# Designing a minibinder for a Hymenobacter DUF304 protein

Our target is a DUF304 domain-containing protein from Hymenobacter sp. CRA2, possibly just one domain of it. The site spans leucine-rich helices, strands bearing charged side chains, and a loop rich in glycine and leucine.

The target sequence: MPSQRIDNPRSYRQHLLREVPLVLLGAGVCAWAAVQGYSGPAVGVAVLGLLALGLDRHTQSLTLTDEQVSLTYYQRLTRHQVTWPLAEVSVNELRKAGGLLGNQPLYELRISNPGLGRTLTLSTADGFREEQLLALHAELTGFDEEKEEPEPGADR

Our starting binder, 65 residues with two helices: SILGFFFRFMAPVYFAYNYIVYLIYYLKNTDLSYEDAEDRAYDKADEAKDEIYDLEYEIYKLLNQ

Modelled complex:
């Protein structure tokens, strides 16, 4: 059975540990602002920050079978899975430069389901390796057309 | 750099703000279930966050021209 699975080299624990310094810095700034008399804005930013932490998702794996694509992610310490029929999805890749933090160039693979208005994104910023995403892209796009049209230039 | 660190810190706050705005929009203006409205709001907030990172990149180019 020709199923494929890719796993994010970065675990959910590692993801959370990378966020701790930013959370501590944000909490410190909010506390300082509250002491300075800016309690309203400080509470607002803190509430939005807590909401962002509760909404944060870490994509852990994707499984591709002959008929379905399934993505597993973590949110709020809980494992979640999204499964879509392969016939309902389309895939796009995007390359862009990393941000001012000196990140490596980003490679993103976006898997959309237009009927549902949804998009799942896998990115090298999340920990995936570019070669994993390139191989996945090749599987998603190339398998549809391989049976019907051989490469004419290769057989002369 | 300090500018990149600022965007990294503020992007989640912008995400959360847009999530709330779009969630309220979908709950008021559509017949979507709460779960479907959350999923759509999440996708829209993620698109908005990407715009912040695009802005960061445009500023980076201007500073390094």
């Amino acid at each position: 059975m020709p199923s494929q699975r890719i796993d994010n080299p970065r675990s959910y624990r590692q993801h959370l540990l990378r966020e701790v310094p930013l959370v501590l810095l944000g909490a410190g700034v909010c506390a300082w602002a509250a002491v300075q008399g800016y309690s309203g804005p400080a509470v607002g930013v803190a509430v939005l920050g807590l909401l962002a932490l509760g909404l944060d998702r870490h994509t852990q794996s994707l499984t591709l079978t002959d008929e379905q694509v399934s993505l597993t992610y973590y949110q709020r310490l809980t494992r979640h899975q999204v499964t879509w029929p392969l016939a309902e999805v389309s895939v796009n890749e995007l390359r862009k430069a990393g941000g001012l933090l000196g990140n490596q160039p980003l490679y993103e693979l976006r898997i959309s389901n237009p009927g549902l208005g949804r998009t799942l994104t896998l990115s090298t910023a999340d920990g995936f390796r570019e070669e994993q995403l390139l191989a996945l892209h090749a599987e998603l796009t190339g398998f549809d057309e391989e049976k019907e049209e051989p490469e004419p230039g290769a057989d002369r | 750099s300090i500018l990149g660190f600022f965007f990294r810190f503020m992007a989640p706050v912008y995400f959360a703000y847009n999530y709330i705005v779009y969630l309220i929009y979908y709950l008021k203006n559509t017949d979507l279930s709460y779960e479907d409205a959350e999923d759509r709001a999440y996708d829209k907030a993620d698109e908005a966050k990407d715009e912040i990172y695009d802005l960061e990149y445009e500023i980076y180019k201007l500073l390094n021209q």

Every structure and binding outcome here comes from computational prediction, with nothing measured at the bench.

## 1. E56Q + Y60W

Under E56Q + Y60W, the binder's predicted affinity hardly moves, so we keep the starting design as the current lead. In its second helix, Glu56 hydrogen-bonds to the backbone of target Leu100, while Tyr60 rests against that leucine. Gln56 only grazes the loop and Trp60 shifts to target Asn103. Binder Phe5 now reaches Leu100, perhaps compensating.

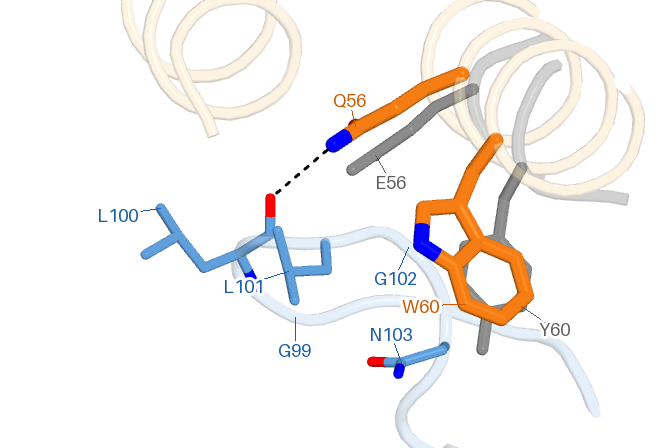
E56Q + Y60W beside target Gly99 to Asn103, with old side chains gray, new ones orange and target residues blue. These views use one predicted model apiece and draw its polar contacts as dashes; only those that persist from model to model count as bonds in the text.

## 2. D43R

Binding-wise, the D43R candidate is predicted to be severely impaired, and we drop it. Binder Asp43, in the second helix, forms a salt bridge with target Arg118. With arginine there, no reliable pose emerges, plausibly because two positive charges now face each other.

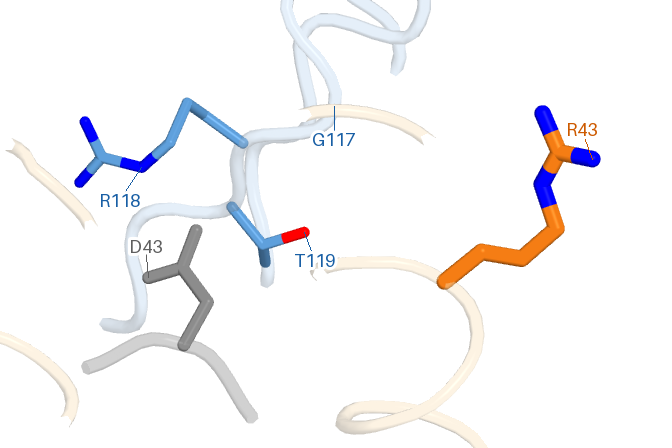
D43R, overlaid on the earlier pose, beside target Gly117, Arg118 and Thr119.

## 3. S1L + E56F

After S1L + E56F, the binder is expected to bind far more loosely. Its N-terminal Ser1 only brushes target Leu100 and Leu101, whereas Glu56 makes a backbone hydrogen bond that phenylalanine's ring cannot. That loss may matter, but the candidate has no trustworthy pose, and we cannot separate the replacements.

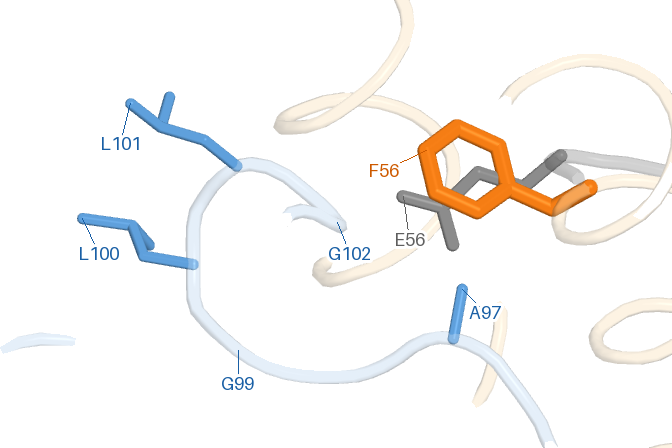
E56F near target Ala97 and Gly99 to Gly102.

## 4. Y19M

Y19M brings a large loss of predicted affinity. Tyr19, in the binder's first helix, lies against target Leu55. Methionine is hydrophobic too, yet its placement is uncertain, suggesting that a flexible chain is a poor substitute for this ring.

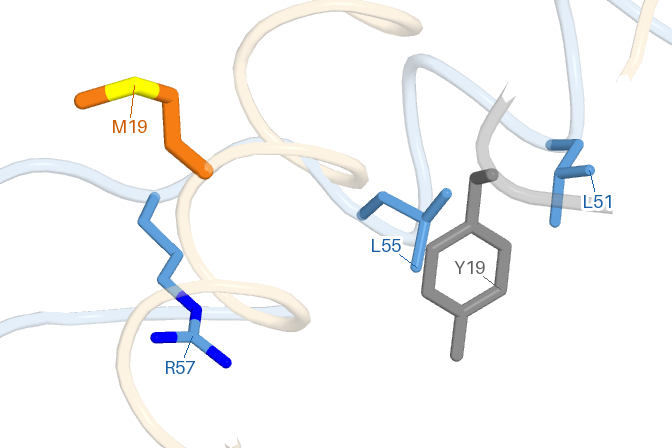
Y19M, superimposed on the earlier pose, near target Leu51, Leu55 and Arg57.

## 5. R8Y + D50E

Under R8Y + D50E, modelled affinity for the target goes down sharply. Binder Arg8, in the first helix, leans on target Leu22 and Leu101. Binder Asp50, in the second, pairs with target Arg110 but sits near the negative Glu108. The candidate finds no convincing pose, and either replacement could be responsible.

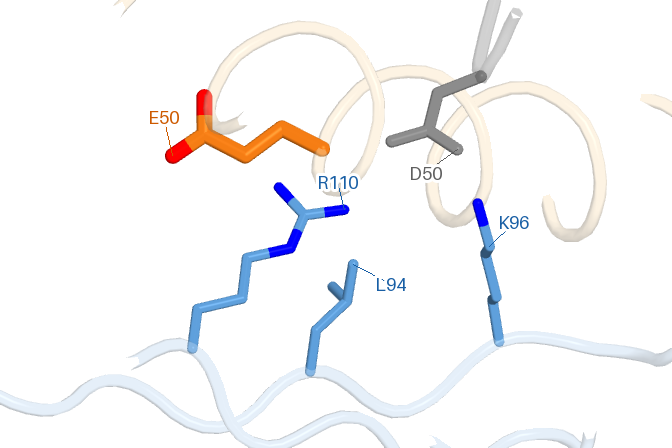
D50E, placed in the earlier pose, near target Leu94, Lys96 and Arg110.

## 6. D31G

Predicted binding by the D31G candidate surpasses that of the current lead, which it now replaces. Neither aspartate nor glycine makes a lasting target contact from this loop between the binder's helices, so contacts don't explain the gain. Glycine may simply ease the turn.

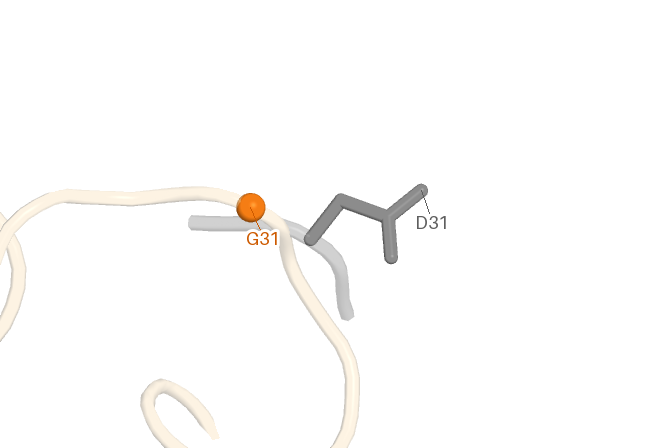
D31G, with no target residue near enough to draw.

## 7. G4V + I59L

Under G4V + I59L, predicted affinity moves downward, so we stay with D31G. In the binder's first helix, Val4 presses on target Leu100 and Leu101, which glycine only skims. In the second, Leu59 brushes Leu100, where isoleucine has no stable contact. But binder Arg8 loses a salt bridge with target Glu19, which may outweigh the added packing.

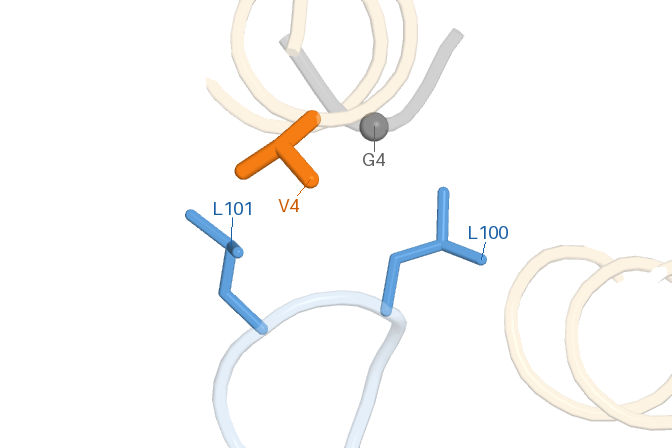
G4V beside target Leu100 and Leu101.

## 8. D50S + E56D

Binding-wise, D50S + E56D is predicted to be an improvement, and it becomes the current lead. Binder Ser50 gives up the salt bridge with target Arg110, but hydrogen-bonds to Glu108 instead of repelling it. The shorter Asp56 hydrogen-bonds to the target backbone at Leu101 as well as Leu100. Binder Tyr53 and Asp54 also settle against target Leu106 and Lys96, respectively. Either replacement, or both, could explain the gain.

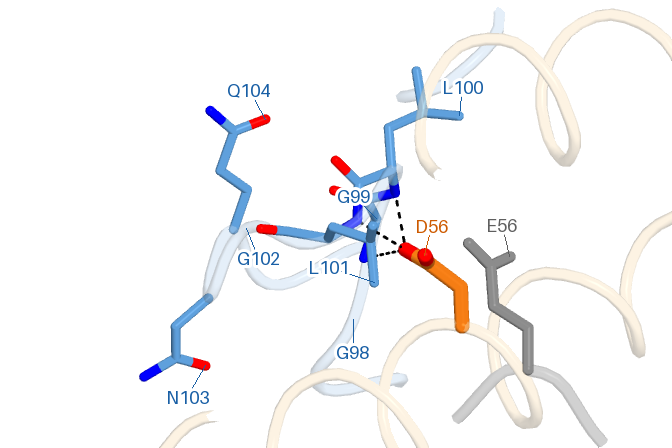
E56D along the target loop from Gly98 to Gln104.

## 9. R8I + Y53F

After R8I + Y53F, the binder is expected to bind more loosely, and we keep neither replacement. Binder Ile8 escapes repulsion from target Arg18, but gives up the Glu19 salt bridge and Leu22 contact to touch Leu101. In the second helix, Phe53 also meets Leu101, leaving tyrosine's target partners Leu106 and Ala125. Binder Phe5 slips off target Leu22 and Leu25, so the cost may be spread widely.

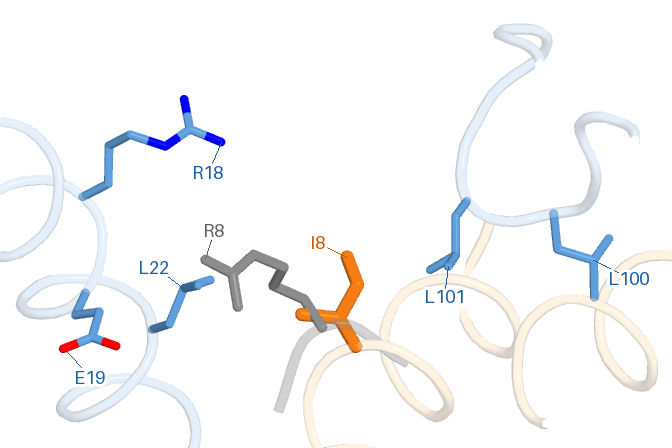
R8I among target Arg18, Glu19, Leu22, Leu100 and Leu101.

## 10. D43Y

D43Y yields a loss of predicted affinity. In the current lead, Asp43 both pairs with target Arg118 and hydrogen-bonds to the Thr119 backbone. Tyrosine keeps neither bond, although it still touches Thr119 and hydrogen-bonds to target Arg110. Binder Phe5 again leaves Leu22 and Leu25. The new bond apparently cannot repay these losses.

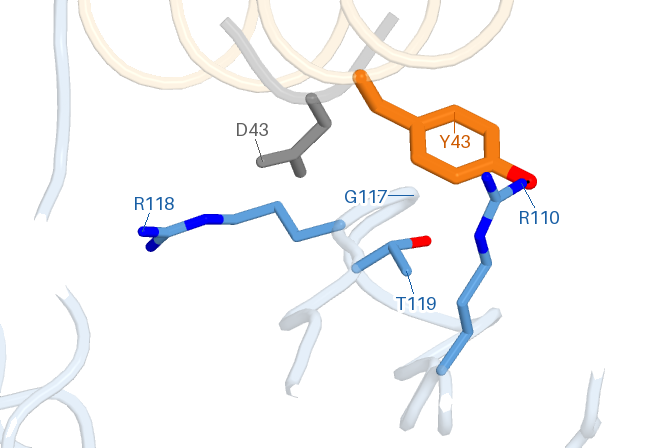
D43Y near target Arg110 and Gly117 to Thr119.

## 11. Y17V + D46L

Under Y17V + D46L, computed affinity for the target goes down. In the binder's first helix, Val17 sits against target Leu48, which tyrosine only grazes. In the second, position 46 scarcely reaches target Thr121 before or after. These local contacts don't explain the decline, though binder Phe5 and Arg8 both lose hold of target Leu22.

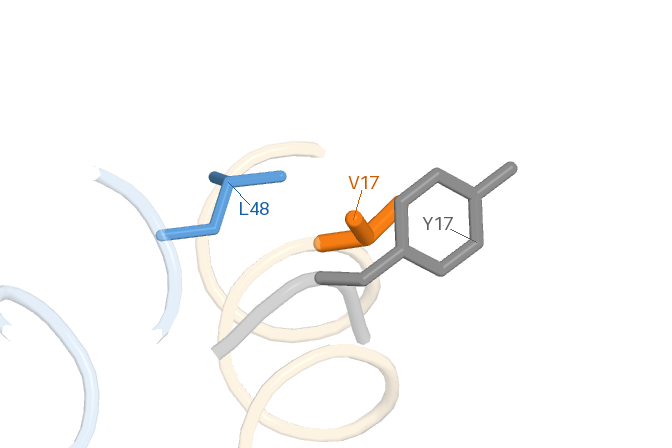
Y17V beside target Leu48.

## 12. F5M + D43Y

Predicted binding by F5M + D43Y trails far behind that of the current lead. Binder Phe5 lies across target Leu22 and Leu25, whereas methionine finds no lasting partner. Tyr43 keeps only its Thr119 contact, and binder Phe9 loses target Val23, Cys30 and Val45. Since D43Y alone costs less, F5M seems to add damage, perhaps by unseating the first helix.

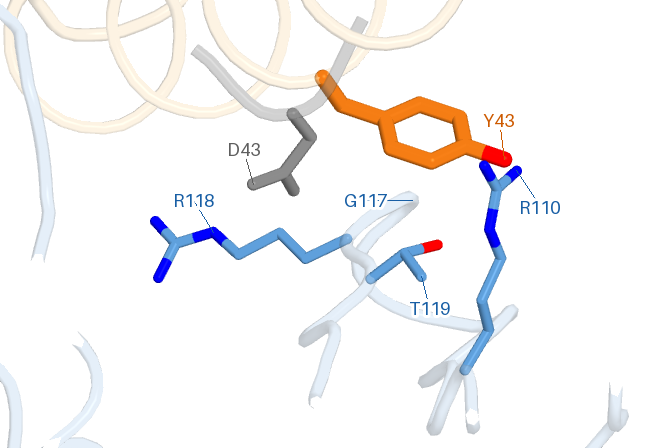
D43Y in the double variant, near target Arg110, Arg118 and Thr119.

## 13. F15P

Under F15P, predicted affinity moves steeply downward. Binder Phe15 covers target Leu55, and proline loses that contact. Lacking a backbone NH, proline may also distort the first helix, which would explain why binder Phe9 again leaves target Val23, Cys30 and Val45.

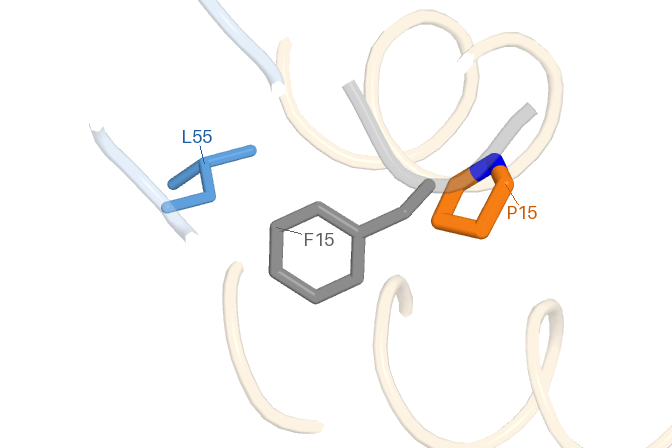
F15P near target Leu55.

## 14. D43Q

Binding-wise, D43Q is predicted to be impaired, so Asp43 stays. Glutamine preserves the contacts with target Arg118 and Thr119, including the backbone hydrogen bond, but cannot form the salt bridge. Binder Ala16 and Ile20 also lose target Leu51. Taken with arginine and tyrosine, this suggests that the negative charge itself matters.

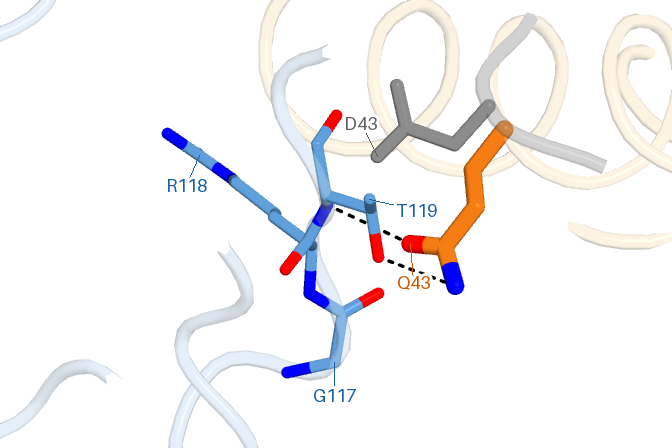
D43Q beside target Gly117, Arg118 and Thr119.

## 15. Y26F

After Y26F, the binder is expected to bind much as before, and the current lead stands. Neither ring engages the target from this spot in the first helix, which may be why the hydroxyl makes so little difference.

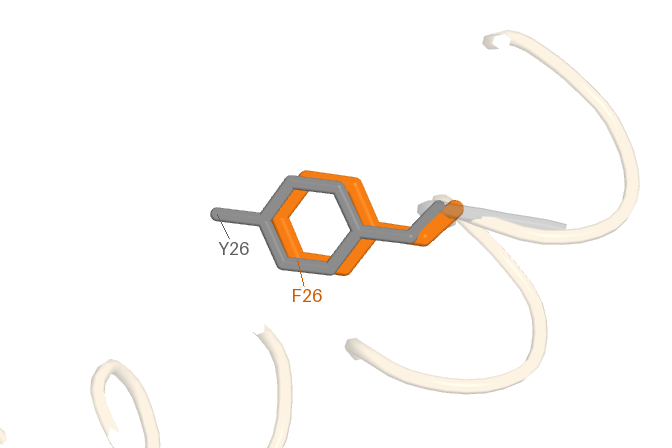
Y26F, with no target residue within drawing range.

## 16. R8H + P12K

R8H + P12K brings a gain in predicted affinity, and we keep both replacements. Binder His8 hydrogen-bonds to target Glu19 and touches Leu101, without arginine's repulsion from Arg18. Where binder Pro12 only skims the target, Lys12 lies along Val23 and takes over the Glu19 salt bridge. Removing proline may also steady the first helix, although we cannot credit either replacement alone. Binder Tyr53 and Asp54 meanwhile release target Leu106 and Lys96.

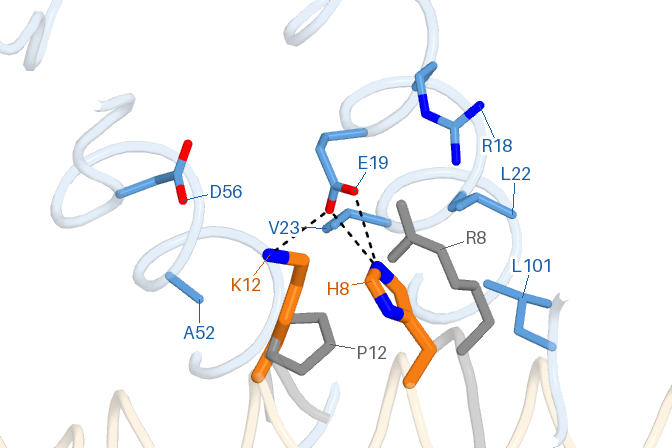
R8H + P12K among target Arg18, Glu19, Leu22, Val23 and Leu101.

## What this target wants

Our best design carries R8H + P12K + D31G + D50S + E56D. It is predicted to bind far better than the start, with a confidently modelled interface.

Its sequence: SILGFFFHFMAKVYFAYNYIVYLIYYLKNTGLSYEDAEDRAYDKADEAKSEIYDLDYEIYKLLNQ

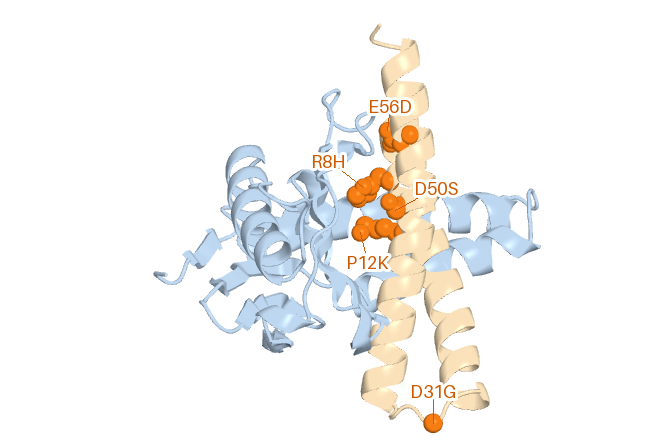
The final complex, with the target pale blue, the binder pale orange and side chains changed from the start as orange spheres.

On the binder's first helix, the predictions favor aromatic rings against the target's hydrophobic helices: Phe5 on Leu22 and Leu25, Phe9 between Val23, Cys30 and Val45, and Phe15 and Tyr19 on Leu55. Target Glu19 is well served by the binder's His8 and Lys12 together.

On the second helix, they favor an acid at 43, joining binder Asp39 at target Arg118. They also favor, as a pair, a small neutral serine at 50, now hydrogen-bonded to target Arg95 and Arg110, and a short aspartate at 56, bonded to the backbone of target Gly99 and Leu100. Between the helices, glycine is preferred to aspartate at 31.

The predictions discourage removing the negative charge at binder position 43, above all reversing it, and putting methionine at 5 or 19 or proline at 15. They also warn against adding hydrophobic contacts at the expense of established packing and salt bridges.